Mutating a minibinder against LtrA

Our target is the group II intron-encoded protein LtrA, from Actinomycetes.

The target sequence, which may be one domain of the protein: MVNTDELEHAVFTAERRVLKIQAKLHRWARDDPRRRFGDLFNLVADPAFLLVAWDRVSGNKGAKTAGVDGRTARSIEAWQGVEEFLDGLRSSIKDRSFRPLPVRERMIPKAGGKLRRLGIPTVADRVVQASLKLVLEPIFERRSGRTSSAASSEQ

The starting binder: DDDEEIGYFLKAATTYLIEALILGPKDKDDAKDLLKQAERYKKKAVKVLDDDDDDEELKEEIEFFKKAISFLWRIINEK

Every structure and binding effect we discuss is predicted by computation, and none is measured in a laboratory.

Variant 1. We begin with L23A, in the binder's first helix, and it seems from the prediction that this variant binds more strongly than its parent, the starting design. Neither leucine nor alanine keeps a steady contact with the target here. The binder shifts, however, so that its Glu19 forms a salt bridge with target Arg96 and its Ile75 meets target Phe37. The benefit is presumably indirect, and we carry L23A forward as the new parent.

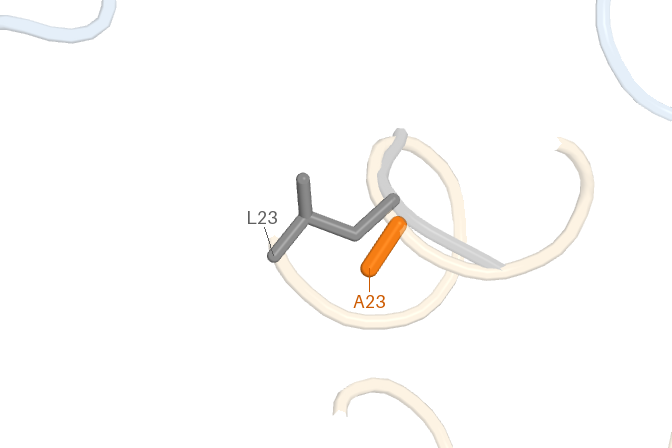
L23A, with the old binder laid onto the new pose, the old side chain gray and the new one orange; target residues, otherwise blue, are too distant to appear. Each close-up shows one of several predicted models, with close polar atoms joined by dashes; the description keeps to bonds found in a majority of the models.

Variant 2. K67W, in the third helix, is a predicted regression from the parent. Lys67 rests against target Phe140, and tryptophan reaches the neighboring Ile139 as well. But the binder moves, losing the bridge from Glu19 to target Arg96 and the contact of Phe64 with target Leu132. Those losses may outweigh the added hydrophobic contact, and we keep the lysine.

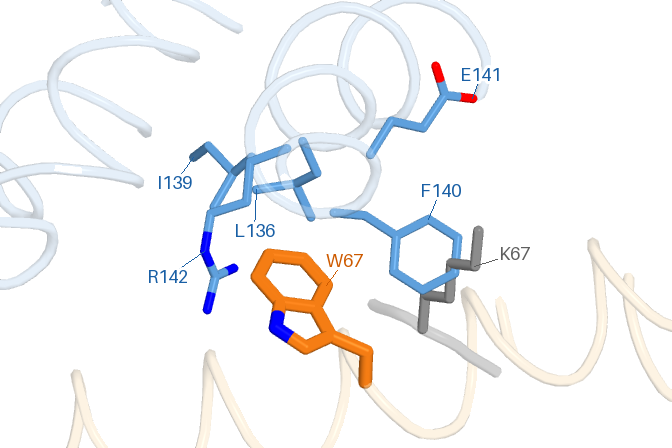
K67W near target Leu136, Ile139 and Phe140.

Variant 3. Y16K with F71S is computed to be about equivalent to the parent. In the first helix, Tyr16 only grazes target Leu101, and lysine finds no steady partner. In the third, serine gives up most of Phe71's contact with target Phe37, Ile139 and Phe140. The binder resettles, losing the salt bridges of Glu19 and Glu61 but bringing Pro25, Leu72 and Ile75 against target Gly38, Leu136 and Trp28, respectively. The changes may cancel, and neither mutation is kept.

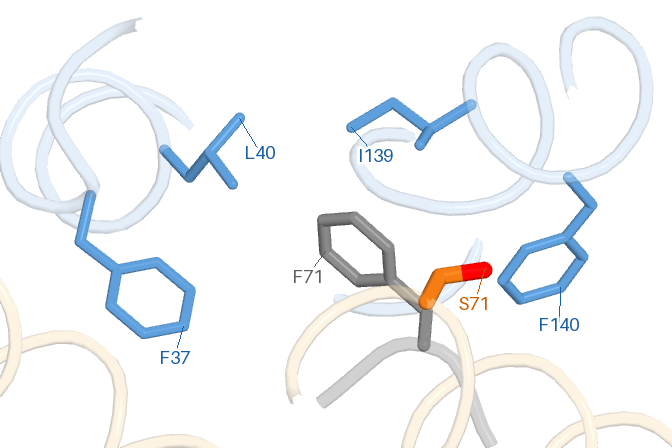
F71S with target Phe37, Leu40, Ile139 and Phe140.

Variant 4. With T15K and E19A, both in the first helix, the binder is expected to bind less avidly than the parent. Thr15 lies against target Arg99 and Pro100, while the longer lysine forms a salt bridge with target Asp125. Binder Lys11 loses its own bridge to that aspartate, so the interaction merely changes hands. Alanine at 19, meanwhile, cannot pair with target Arg96. That net loss is a plausible cause, though we cannot separate the mutations, and we drop both.

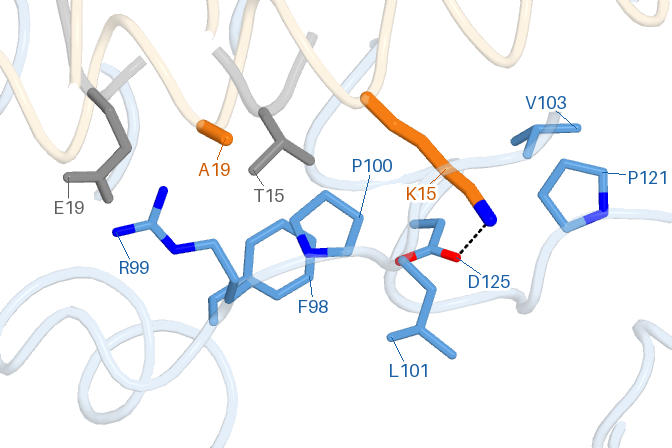
T15K and E19A with target Arg99, Pro100, Val103 and Asp125.

Variant 5. Now take K11Y with E78N. Judged against the parent, the modelled hold on the target is looser. Tyr11 touches target Val103 and Pro121 and hydrogen-bonds to Asp125 and the backbone of Leu101, but it gives up lysine's salt bridge. In the binder's tail, Glu78's contact with target Arg34 gives way to a faint one between asparagine and target Arg36. Either loss could matter, and the parent stays.

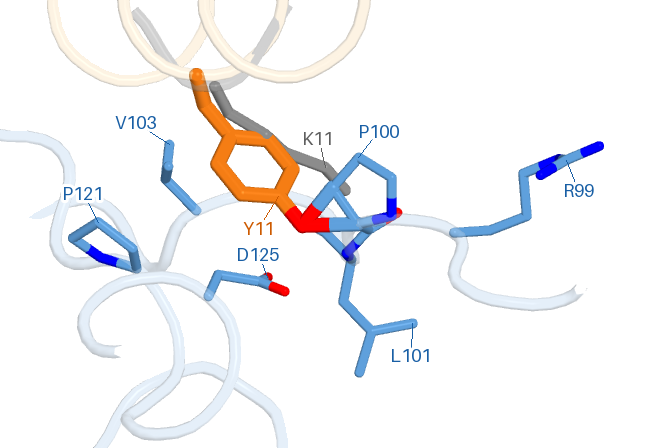
K11Y near target Leu101, Val103, Pro121 and Asp125, with the old binder laid onto the new pose.

Variant 6. For Y41L, in the second helix, predicted affinity falls relative to the parent. Tyr41 just brushes target Arg104, and leucine has no lasting contact. The pose changes, and although binder Asp52 gains a bridge to target Arg116, Lys11 and Glu19 lose theirs to target Asp125 and Arg96. The tyrosine may help orient the binder, and it remains.

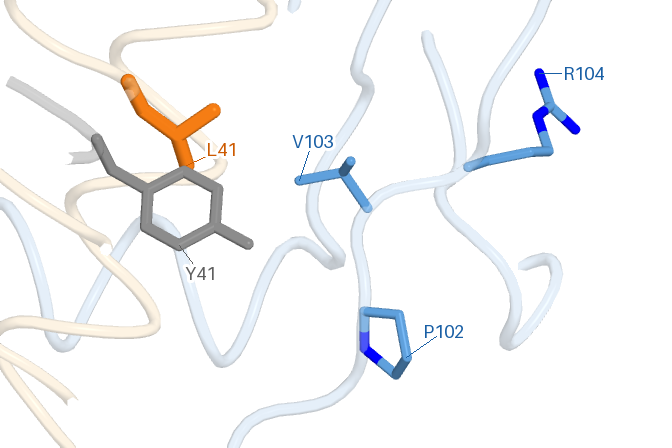
Y41L beside target Pro102, Val103 and Arg104.

Variant 7. It seems from the modelling that A68V, in the third helix, binds far less strongly than the parent. Ala68 sits against target Phe140, and valine also reaches Leu136. As the binder shifts, its Phe64 leaves target Leu132 and its Lys11 loses the bridge to target Asp125. Valine branches close to the backbone and suits a helix less well than alanine, so it probably fits this close approach poorly. We keep alanine.

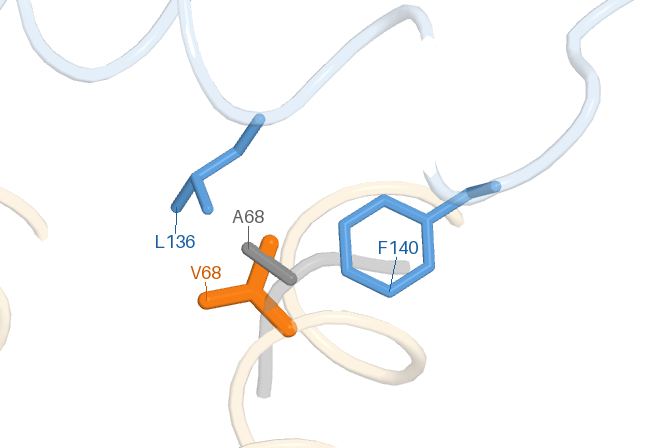
A68V with target Leu136 and Phe140.

Variant 8. P25K with E78L brings essentially no predicted change from the parent. At the end of the first helix, Pro25 skims target Phe37 and Gly38, and lysine skims only the glycine. In the tail, leucine leans on target Arg34 as glutamate does. Both positions look tolerant, but neither mutation is adopted.

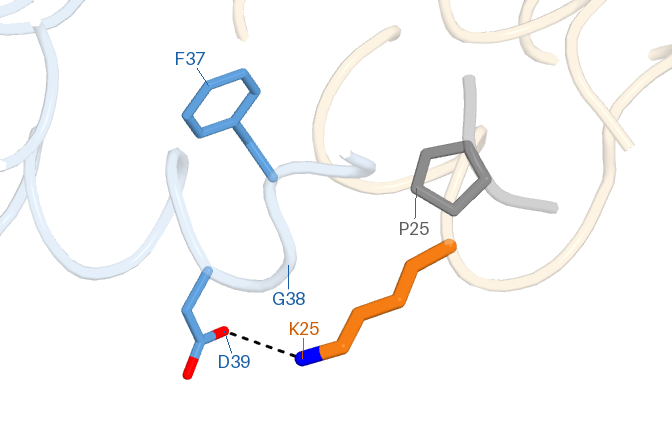
P25K near target Phe37, Gly38 and Asp39.

Variant 9. E5K, early in the first helix, is expected to bind about as well as the parent. Glu5 touches target Arg117, whereas lysine makes no steady contact. Since even a charge reversal is tolerated, that contact probably contributes little. The parent is unchanged.

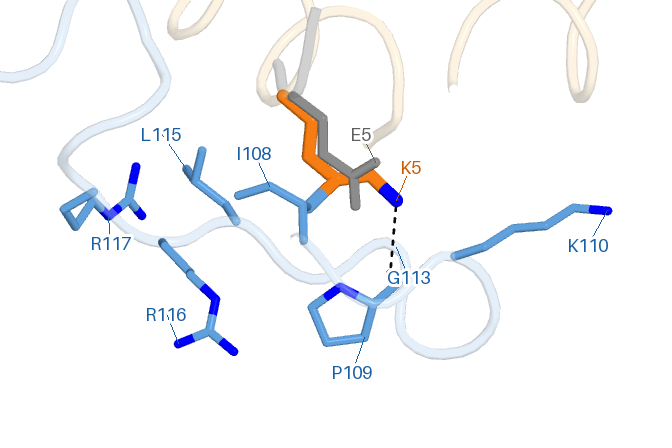
E5K with target Lys110, Arg116 and Arg117.

Variant 10. Judged against the parent, the L17Q variant's predicted hold is much looser. Leu17, in the first helix, nestles against target Leu132, which glutamine hardly reaches. The binder shifts and its Phe71 picks up target Leu136, evidently without making up the difference. A polar amide is probably costly where two hydrophobic side chains otherwise meet, and Leu17 stays.

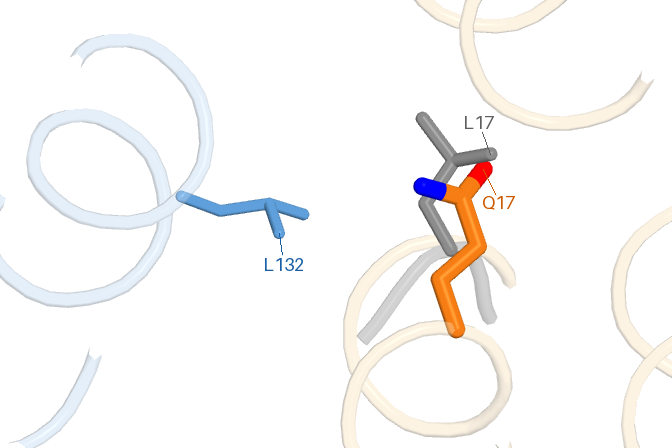
L17Q beside target Leu132.

Variant 11. For K11N with A68Y, computed affinity falls below the parent's. Asn11 still touches target Asp125 but has no charge to pair with it. Tyr68 spreads over target Lys133, Leu136 and Phe140 and hydrogen-bonds to the Lys133 backbone, while binder Phe64 loses target Leu136. The cost could come from the missing bridge, from tyrosine competing with Phe64, or from both. Neither mutation goes forward.

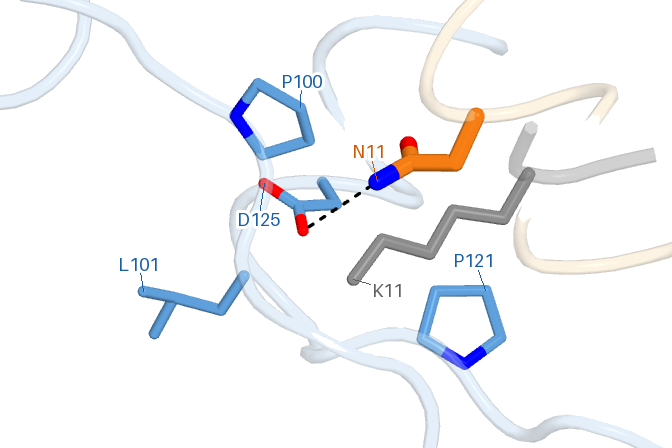
K11N with target Pro100, Pro121 and Asp125.

Variant 12. For G7I with K11L, a turn apart in the first helix, predicted affinity rises above the parent's. Gly7 scarcely reaches target Pro121, whereas isoleucine covers Val103, Gly119 and Pro121. Leu11 gives up the salt bridge but lies against target Pro121 and Asp125, and in the adjusted pose binder Tyr8 meets target Pro102. Hydrophobic packing appears to more than replace the charge pair, though we cannot credit either mutation alone. Both join L23A in the new parent.

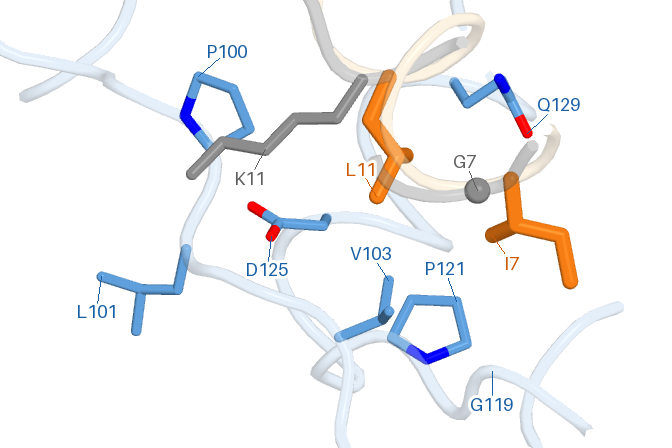
G7I and K11L near target Val103, Gly119, Pro121 and Asp125, with the old binder laid onto the new pose.

Variant 13. L11E, by prediction, binds far less strongly than this parent. Glutamate keeps leucine's contact with target Pro121 but loses Asp125. Binder Ile7 also lets go of target Gly119, and binder Tyr8 of target Pro102. The likely trouble is a negative charge placed near the target's aspartate, on top of the loss of a hydrophobic side chain. We keep Leu11.

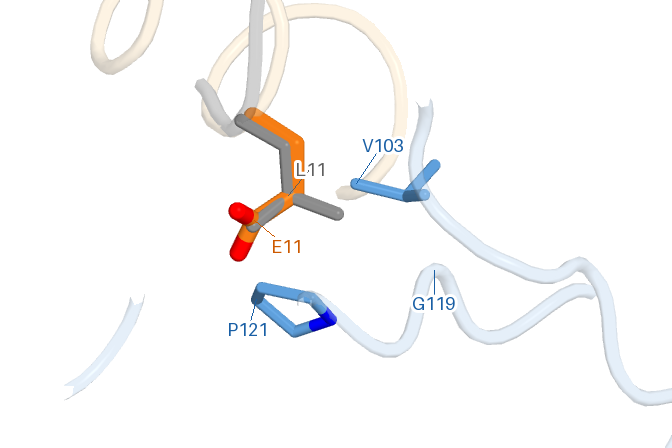
L11E near target Val103, Gly119 and Pro121, with the old binder laid onto the new pose.

Variant 14. D3L with L21N, toward opposite ends of the first helix, is a large predicted regression from the parent. Leucine at 3 forfeits aspartate's salt bridge with target Arg116. Leu21 sits on target Leu40 and Phe41, a hydrophobic surface that the polar asparagine only grazes. Binder Thr14 also loses its hydrogen bond to target Gln129. The mismatch at 21 is a reasonable suspect, but the lost bridge may share the blame, and both mutations are dropped.

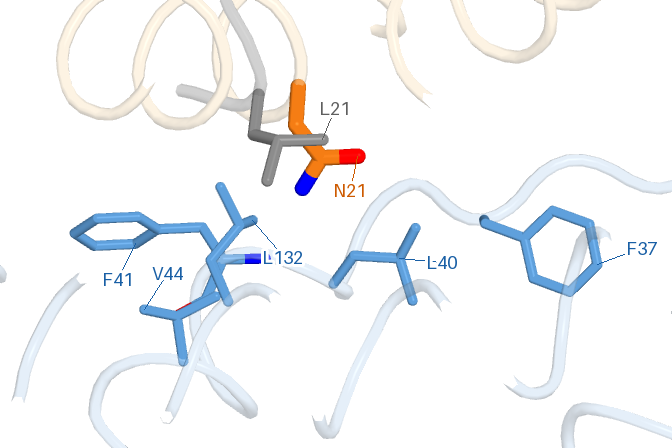
L21N with target Phe37, Leu40, Phe41 and Val44.

Variant 15. L10F with F64R is computed to be far worse than the parent. In the parent, Leu10 of the first helix lightly touches target Gln129, while Phe64 of the third lies among target Leu132, Lys133, Leu136, Glu137 and Phe140. The variant cannot be placed reliably on the target, so we have no new contacts to read. Putting a charge in that largely hydrophobic seat may be the problem, although the bulkier Phe10 could contribute. We keep neither.

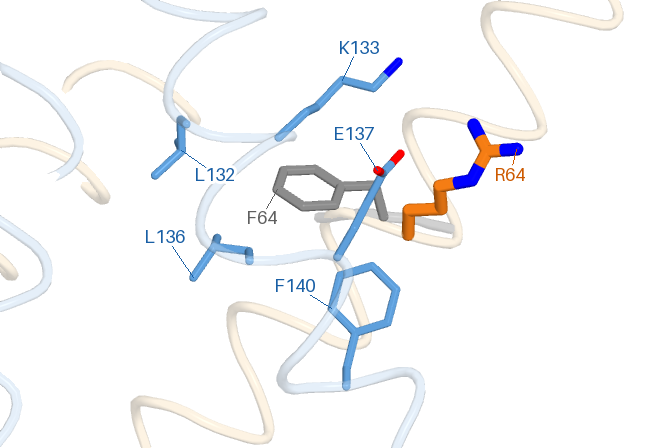
F64R with target Leu132, Lys133, Leu136, Glu137 and Phe140.

Variant 16. E4Q with L72Y is expected to bind about as well as the parent. In the first helix, glutamine keeps Glu4's contacts with target Val103 and Gly119 and removes a negative charge close to target Glu105. In the third, tyrosine loses Leu72's contact with target Phe37. Relief at one site may offset loss at the other, or both may matter little. The parent stays.

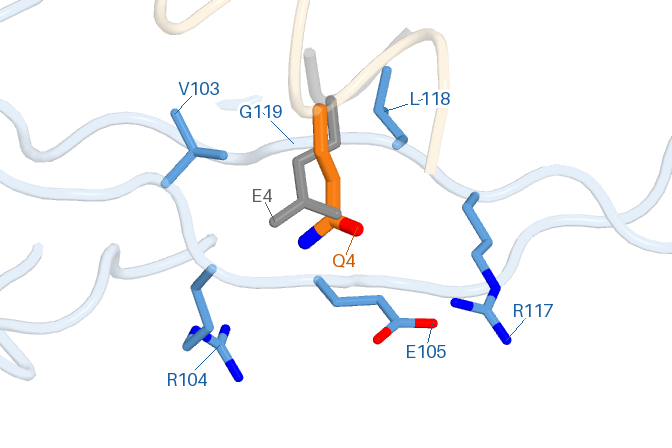
E4Q beside target Val103, Glu105 and Gly119.

Variant 17. With D1Q and L21E, the modelled hold on the target is much looser than the parent's. At the binder's tip, glutamine loses Asp1's contact with target Arg117. Glu21 still lies on target Leu40 and Phe41 and even hydrogen-bonds to the Leu40 backbone, but binder Pro25 and Ile75 come away from target Phe37. Burying an acidic group here is probably expensive. That agrees with L21N, though neither variant isolates position 21, and neither mutation is kept.

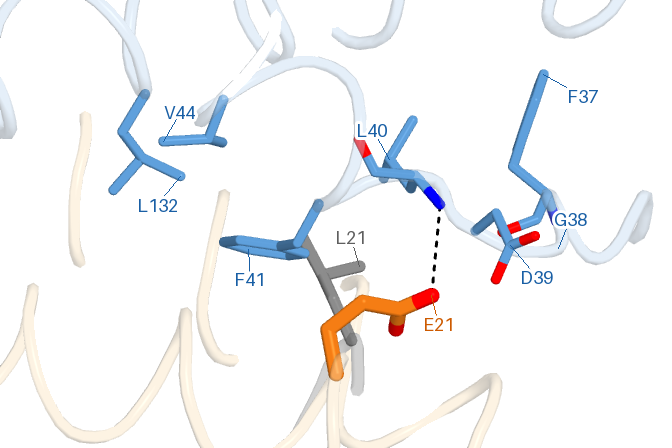
L21E with target Phe37, Leu40 and Phe41.

Variant 18. For I22A with D30E, predicted affinity rises far above the parent's. In the first helix, alanine keeps isoleucine's contacts with target Phe41 and Arg96 with less bulk. In the second, Asp30 has no steady partner, but glutamate, one carbon longer, forms a salt bridge with target Arg96. Binder Ile18 also gains contact with target Leu132. The smaller residue may make room while the longer acid supplies reach, but we only see them together. Both are kept.

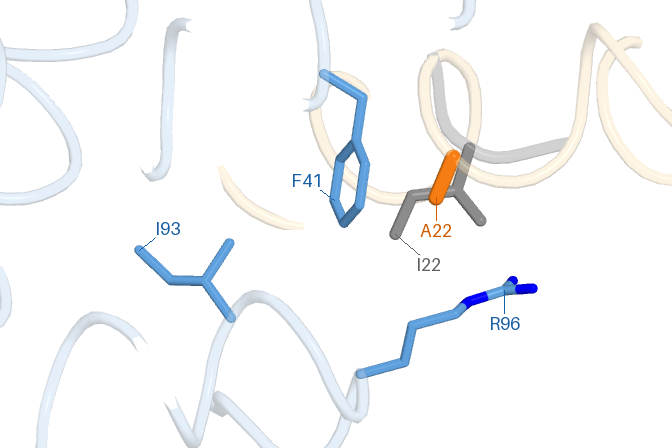
I22A with target Phe41, Ile93 and Arg96.

That variant is our best design overall. It carries G7I, K11L, I22A, L23A and D30E, its interface is modelled with confidence, and it is predicted to bind far better than the starting design.

The final sequence: DDDEEIIYFLLAATTYLIEALAAGPKDKDEAKDLLKQAERYKKKAVKVLDDDDDDEELKEEIEFFKKAISFLWRIINEK

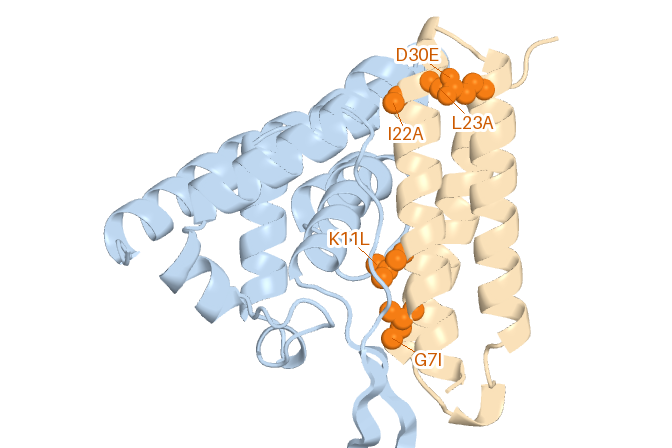
The whole final complex, with the target pale blue, the binder pale orange and the side chains that differ from the start as orange spheres.

So what does this target want from a binder? The predictions favor a largely hydrophobic face built from the first and third helices. On the first, Ile7 and Leu11 together cover the target around Val103, Pro121 and Asp125, while Leu17, Ile18 and Leu21 meet the patch formed by target Leu40, Phe41 and Leu132. On the third, they favor an aromatic Phe64 and a small Ala68 against the target helix that carries Leu136 and Phe140.

Around that face, the favored design pairs acids with the target's bases: binder Glu19 and Glu30 with target Arg96, alongside a compact Ala22, and binder Glu61 with target Lys133. Binder positions 5 and 25 appear forgiving of the changes tried.

The predictions argue most directly against an acid at binder position 11, a polar amide at 17 and valine at 68, and less sharply against tryptophan at 67 and leucine at 41. Paired mutations also warn against polar or charged residues at 21 and arginine at 64. Extra contact at one site often comes with losses elsewhere, so the predictions favor side chains that suit their own patch and leave the rest of the interface well seated.